Biochemist: The target is the flagellar secretion chaperone FliS from Microbacteriaceae: MTTGLNQYQRDAVLSASPAQLVTMLYDRLLVDLHRAKRAQAGGDFAEASVQLLHAQRIVQELAVSLDTSRWAEGTQLAAVYEWVQSRLIHANIRHDAEAVIECIALLEPLQSAWHEVLAGRSVAPPSSTSASEQGGVLGVA

The starting binder is a nanobody, numbered sequentially along its chain: QLQLVESGGGLVQAGGSMRLSCAASRNIGNDLVGWHRQAPGKQRELVAKILITVTSYADSVKGRFTISRDNTKNTVYLQMNSLKVEDTAVYYCAAFRLFTIKTYWGQGTQVTVSS

Structural biologist: All structures and outcomes here are computed rather than measured, and may not reflect real binding.

Biochemist: How does the binder mutation Lys102→Asn look for predicted binding?

Structural biologist: Poor; binding is expected to deteriorate, so the starting design remains the incumbent, our best so far. Lys102, in CDR3, only grazes the target's Glu73, and the asparagine design cannot be placed reliably on the target. Losing a positive charge near that glutamate may matter, but so faint a contact explains little.

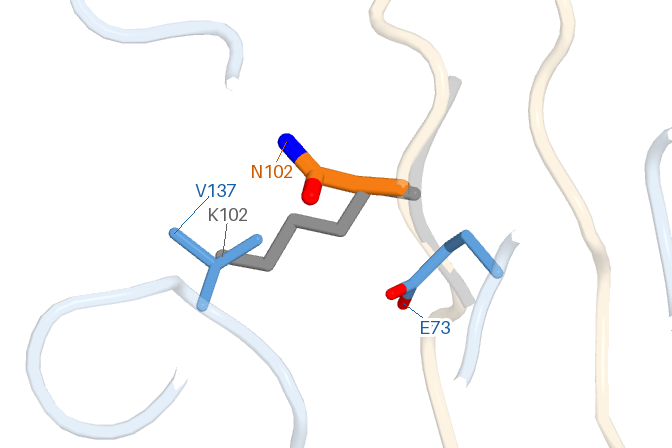
Lys102→Asn, with the old side chain gray, the new one orange, and target residues Glu73 and Val137 blue. The close-ups each come from a single predicted structure, whose polar contacts are dashed; the text goes by what most predictions agree on, which may be fewer bonds.

Biochemist: Is the Asn30→Val design expected to bind the target worse?

Structural biologist: Yes, far worse in the prediction. Asn30, in CDR1, rests against Leu106 on a target helix, while the valine design has no dependable binding position. Valine might seem a natural partner for leucine, but its branching close to the backbone, or the loss of the polar amide, may disturb the loop.

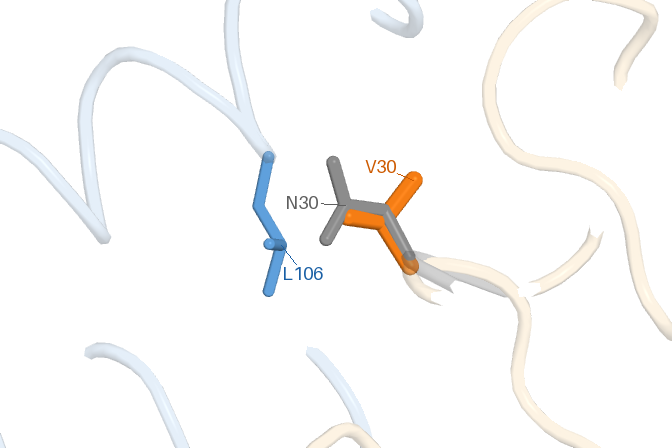
Asn30→Val overlaid on the incumbent's pose, beside target Leu106.

Biochemist: Can Phe96→Tyr out-bind the incumbent in the model?

Structural biologist: No, it is predicted to fall far short. Phe96 in CDR3 lies against the target's Glu73, Gln76, Leu77 and Val80, along a helix. With tyrosine, no convincing complex emerges. The ring is retained, so I suspect the added hydroxyl lacks either room or a hydrogen-bond partner.

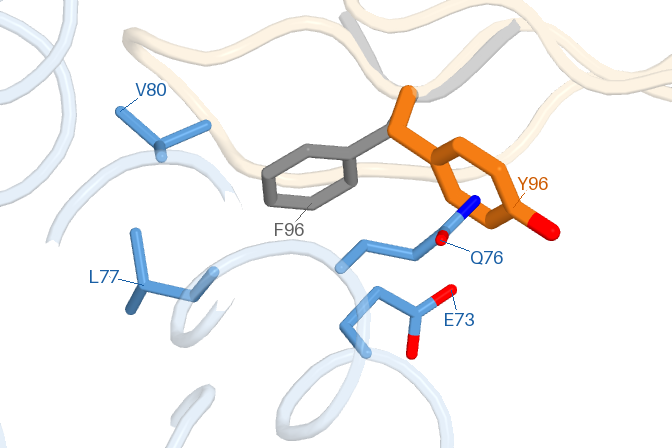
Phe96→Tyr overlaid on the incumbent's pose, with target Glu73, Gln76, Leu77 and Val80.

Biochemist: Tell me whether Asn30→Trp affects how the nanobody is predicted to bind.

Structural biologist: It seems to: modelled binding weakens sharply. Asparagine's contact with target Leu106 gives way to an uncertain placement of the whole binder. Both small valine and bulky tryptophan do badly at this CDR1 position, which suggests that size alone is not the issue.

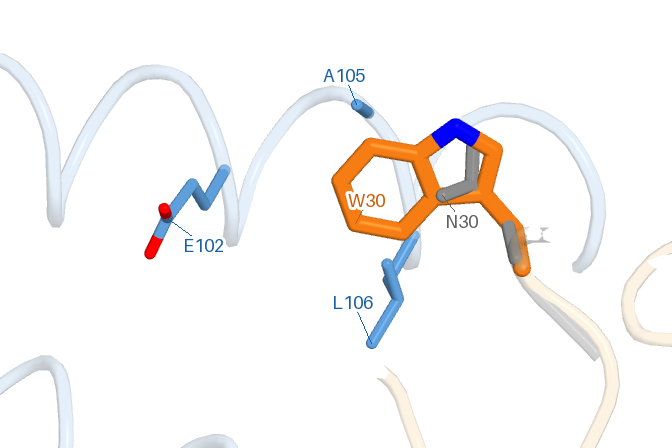
Asn30→Trp overlaid on the incumbent's pose, near target Glu102, Ala105 and Leu106.

Biochemist: Should Ile101→Tyr be considered a predicted gain-of-binding mutation?

Structural biologist: No, a large loss of binding is predicted. Ile101 in CDR3 nestles among the target's Trp71, from a loop, and the helical residues Leu110, Ala113 and Trp114. The tyrosine design yields no trustworthy arrangement. That hydrophobic cluster probably suits a compact aliphatic side chain better than a long ring with a polar tip.

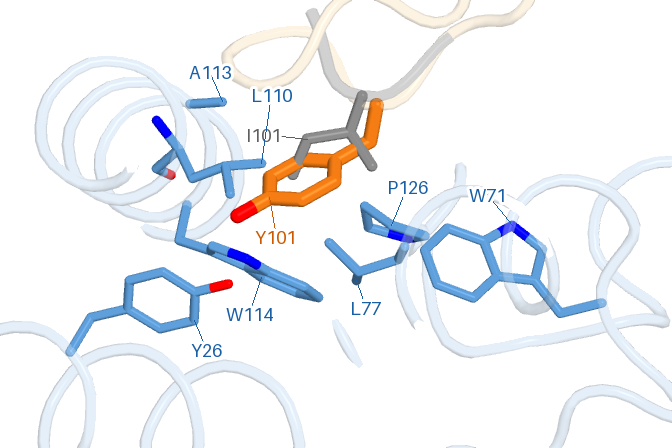
Ile101→Tyr overlaid on the incumbent's pose, with target residues including Trp71, Leu110, Ala113 and Trp114.

Biochemist: How does Leu51→Asp look in the predictions?

Structural biologist: Very poor; computed binding deteriorates greatly. Leu51 in CDR2 presses against the target's Val80, Trp83 and Leu106, and with aspartate the binder's position is unresolved. Burying a carboxylate on that nonpolar surface would probably strip away its water and offer nothing in return.

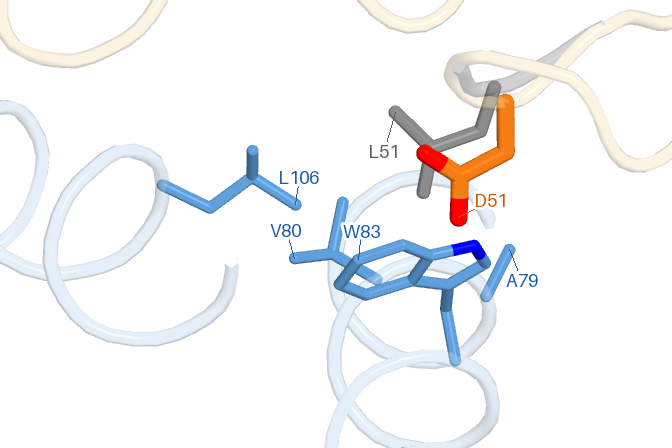
Leu51→Asp overlaid on the incumbent's pose, with target Ala79, Val80, Trp83 and Leu106.

Biochemist: Is the Phe96→Met design going to bind worse in the model?

Structural biologist: Yes, it is expected to bind much worse. Phenylalanine covers the target helix from Glu73 to Val80, whereas methionine gives no reliable complex to inspect. Methionine is hydrophobic too, but flexible, so I infer that this CDR3 position needs the flat, rigid shape as well as nonpolar character.

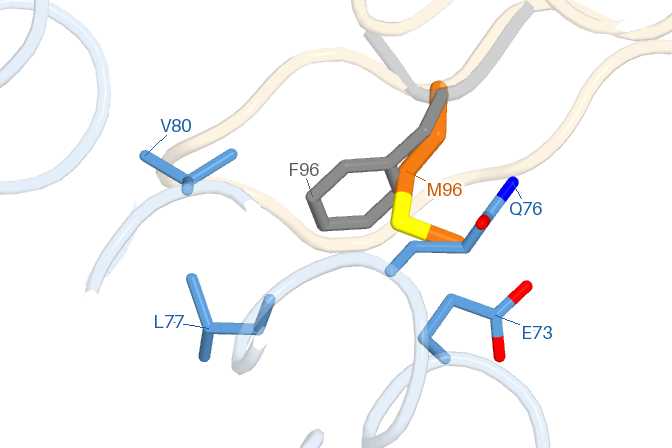
Phe96→Met overlaid on the incumbent's pose, with target Glu73, Gln76, Leu77 and Val80.

Biochemist: Can Val54→Gln be expected to out-bind the incumbent?

Structural biologist: Yes, it can, by prediction, and this design becomes the incumbent. Val54 in CDR2 leans on the target's Trp83. Glutamine keeps that packing and adds a hydrogen bond to the same residue. Its longer side chain offers both methylene groups to lie against the ring and a polar amide, which plausibly accounts for the gain.

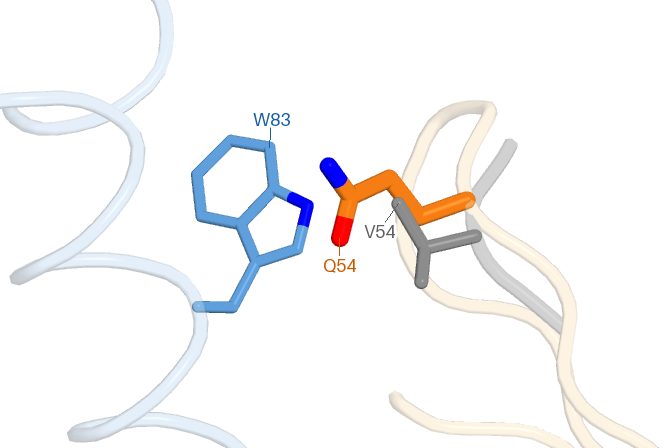
Val54→Gln beside target Trp83.

Biochemist: With Gln54 in place, tell me whether Ile52→Val affects predicted binding.

Structural biologist: It seems to: binding improves in the model, so Val52 is carried forward with Gln54. This CDR2 residue meets the target's Trp83 and Leu106 both before and after the mutation. Valine is one carbon smaller and may fit more comfortably, though the unchanged partners do not reveal why it helps.

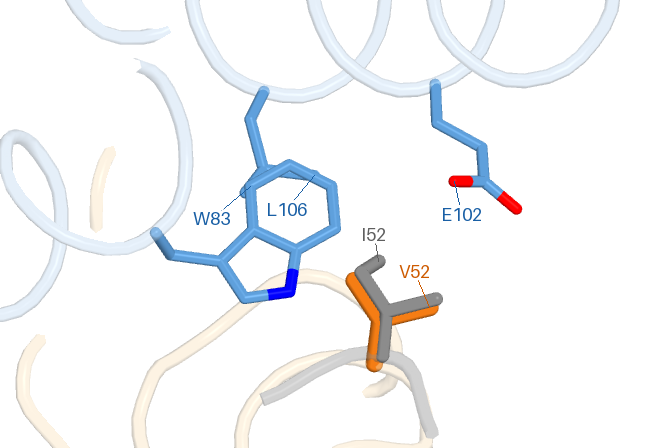
Ile52→Val with target Trp83, Glu102 and Leu106.

Biochemist: Should Val52→Tyr count as a gain-of-binding mutation in the model?

Structural biologist: No, it loses a great deal of predicted binding. Valine sits against the target's Trp83 and Leu106, but the tyrosine design finds no credible fit. Since valine also beats isoleucine, the simplest reading is that space here is limited and a large aromatic ring crowds it.

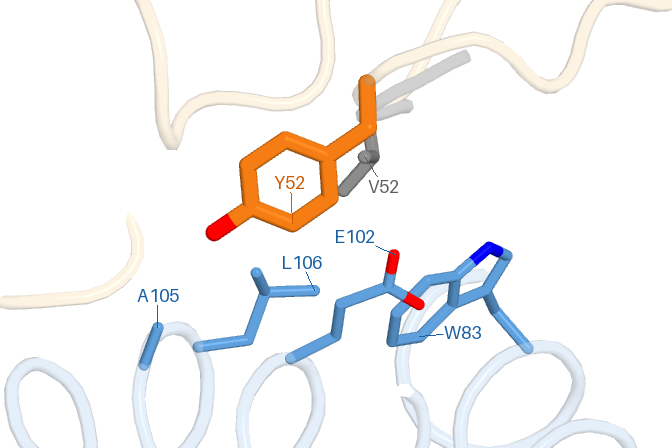
Val52→Tyr overlaid on the incumbent's pose, with target Trp83, Glu102, Ala105 and Leu106.

Biochemist: How does Leu98→Met look for modelled binding?

Structural biologist: Poor; binding is predicted to decline. Leu98 in CDR3 bridges the target's Leu106 and Leu110. Methionine keeps Leu110 but trades Leu106 for Val80. Reaching a new partner apparently does not compensate, perhaps because branched leucine fits those neighbouring helical turns better and gives up less freedom when it packs.

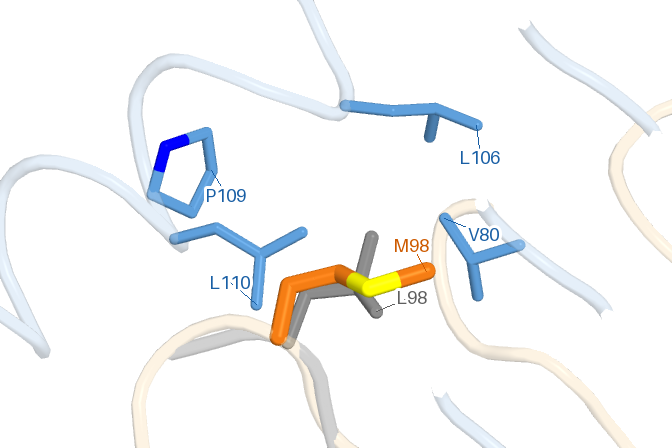
Leu98→Met with target Val80, Leu106, Pro109 and Leu110.

Biochemist: Is the Lys102→His design predicted to bind the target worse?

Structural biologist: Yes, its computed binding is worse. Histidine, like lysine, only brushes the target's Glu73, so the contacts do not explain the difference. Histidine is mostly uncharged at neutral pH, and uncharged asparagine also does worse here, so lysine may supply a longer-range attraction to the glutamate.

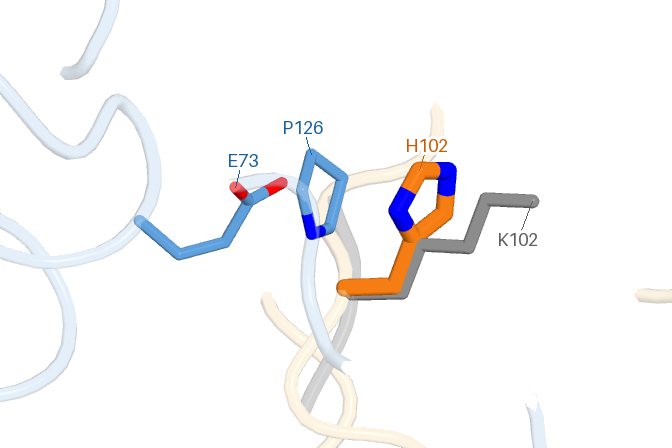
Lys102→His near target Glu73 and Pro126, with the incumbent overlaid on the new pose.

Biochemist: Can Phe96→Tyr out-bind the incumbent in the prediction, now that Val52 and Gln54 are present?

Structural biologist: No, modelled binding again falls far short. Phenylalanine lies along the target's Glu73, Gln76, Leu77 and Val80, and tyrosine once more leaves the complex in doubt. The same result with a different CDR2 strengthens the inference that this site tolerates the hydroxyl poorly.

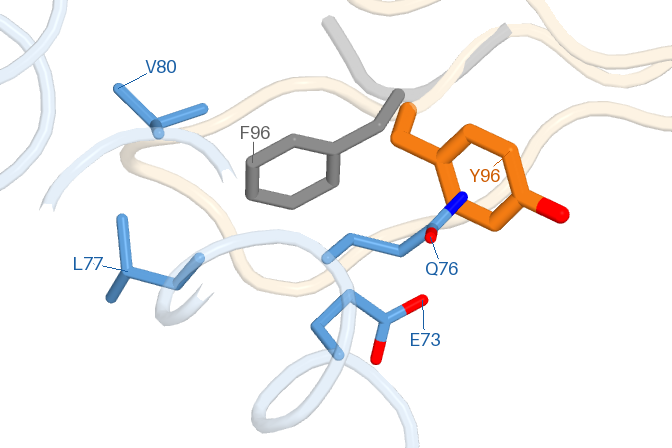
Phe96→Tyr overlaid on the incumbent's pose, beside target Glu73, Gln76, Leu77 and Val80.

Biochemist: Tell me whether Ile101→Asp affects the expected binding.

Structural biologist: It seems to: predicted binding weakens drastically. Isoleucine engages the target's Trp71, Leu110, Ala113 and Trp114, while the aspartate design cannot be positioned with any certainty. A short, charged side chain would probably leave the cluster underfilled and be costly to bury there.

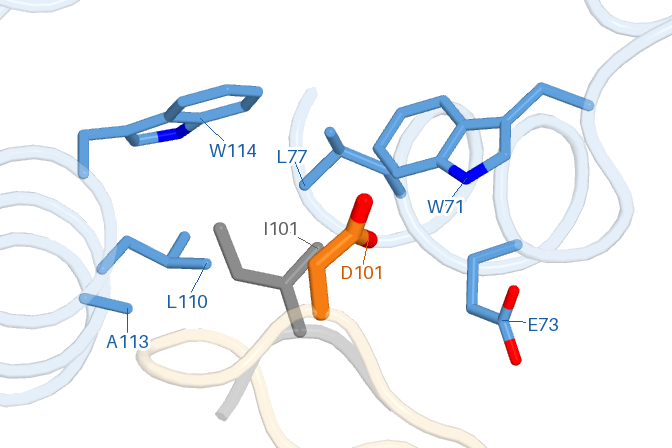
Ile101→Asp overlaid on the incumbent's pose, with target residues including Trp71, Leu110, Ala113 and Trp114.

Biochemist: Should Phe99→Ser be considered a predicted gain-of-binding mutation?

Structural biologist: Yes, it gains binding in the model, and Ser99 joins Val52 and Gln54 in the incumbent. Phe99 in CDR3 rests on the target's Pro109, whereas serine merely skims Pro109 and Ala113. Less contact does not itself explain a gain. Possibly the ring hinders its neighbours, and a small polar residue lets the loop settle.

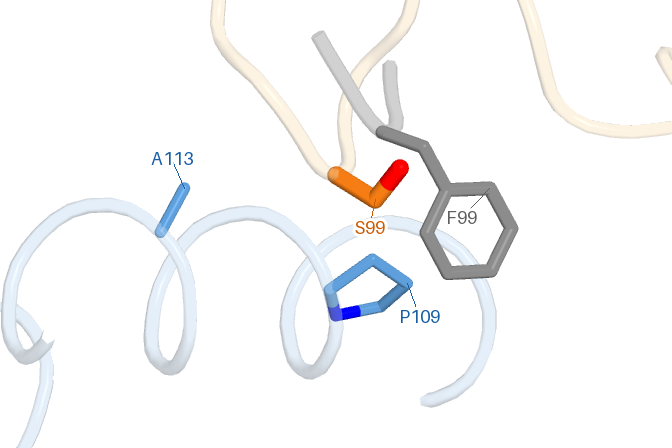
Phe99→Ser with target Pro109 and Ala113.

Biochemist: How does Asn30→Leu look for predicted binding against that incumbent?

Structural biologist: Poor; expected binding deteriorates. Leucine touches the target's Leu106 just as asparagine does, so no lost partner accounts for it. Valine, tryptophan and leucine all make this CDR1 position more hydrophobic, and all do worse, suggesting that asparagine's polarity or backbone preferences matter.

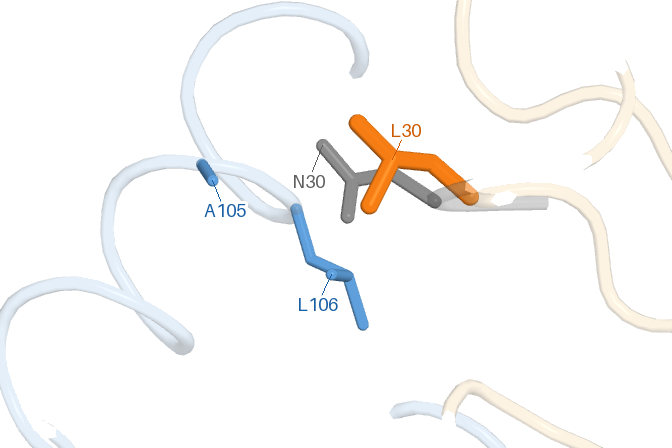
Asn30→Leu with target Ala105 and Leu106.

Biochemist: Is the Ile101→Pro design expected to bind worse?

Structural biologist: Yes, worse by prediction, so the incumbent stands. Proline keeps the contact with the target's Leu110 but loses those that isoleucine makes with Trp71, Ala113 and Trp114. Although nonpolar, its side chain curls back onto the backbone, which probably limits its reach and may also reshape CDR3.

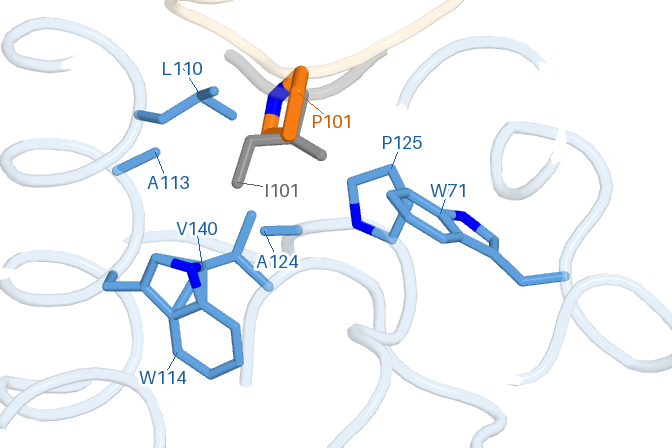
Ile101→Pro with target residues including Trp71, Leu110, Ala113 and Trp114.

Biochemist: Which design ranks highest overall?

Structural biologist: The one combining Ile52→Val, Val54→Gln and Phe99→Ser. It is predicted to bind far better than the starting design, and its interface is modelled with confidence. Its sequence is: QLQLVESGGGLVQAGGSMRLSCAASRNIGNDLVGWHRQAPGKQRELVAKILVTQTSYADSVKGRFTISRDNTKNTVYLQMNSLKVEDTAVYYCAAFRLSTIKTYWGQGTQVTVSS

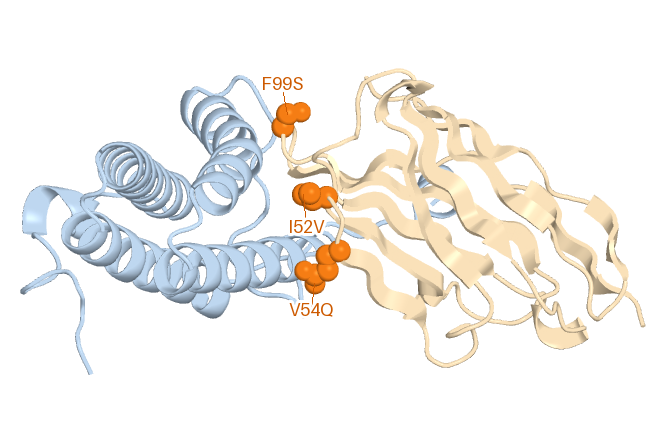
The final complex, with the target pale blue, the binder pale orange, and the mutated side chains Val52, Gln54 and Ser99 as orange spheres.

Biochemist: What does this target want from a binder, then?

Structural biologist: The predictions favor closely fitted hydrophobic side chains against its helices. In CDR3, that means an unsubstituted aromatic ring, Phe96, along the target's Glu73 to Val80; branched Leu98 across target Leu106 and Leu110; and aliphatic Ile101 in the cluster around target Trp71 and Trp114. In CDR2, it means nonpolar Leu51 and compact Val52 against target Trp83 and Leu106.

Around that core, they favor polar binder residues: Asn30, Gln54, a small Ser99 and a positive Lys102. Gln54 still lies against target Trp83 in the final model, but its hydrogen bond is absent, so I would not rely on that bond. The binder's Thr103 hydrogen-bonds to target Glu73, and its Leu32 meets target Gln76, though no mutation tests either.

They argue against aspartate at binder positions 51 and 101, tyrosine at 52, 96 and 101, methionine at 96 and 98, proline at 101, and hydrophobic replacements at 30. On this surface, the shape of a side chain appears to count for more than added bulk.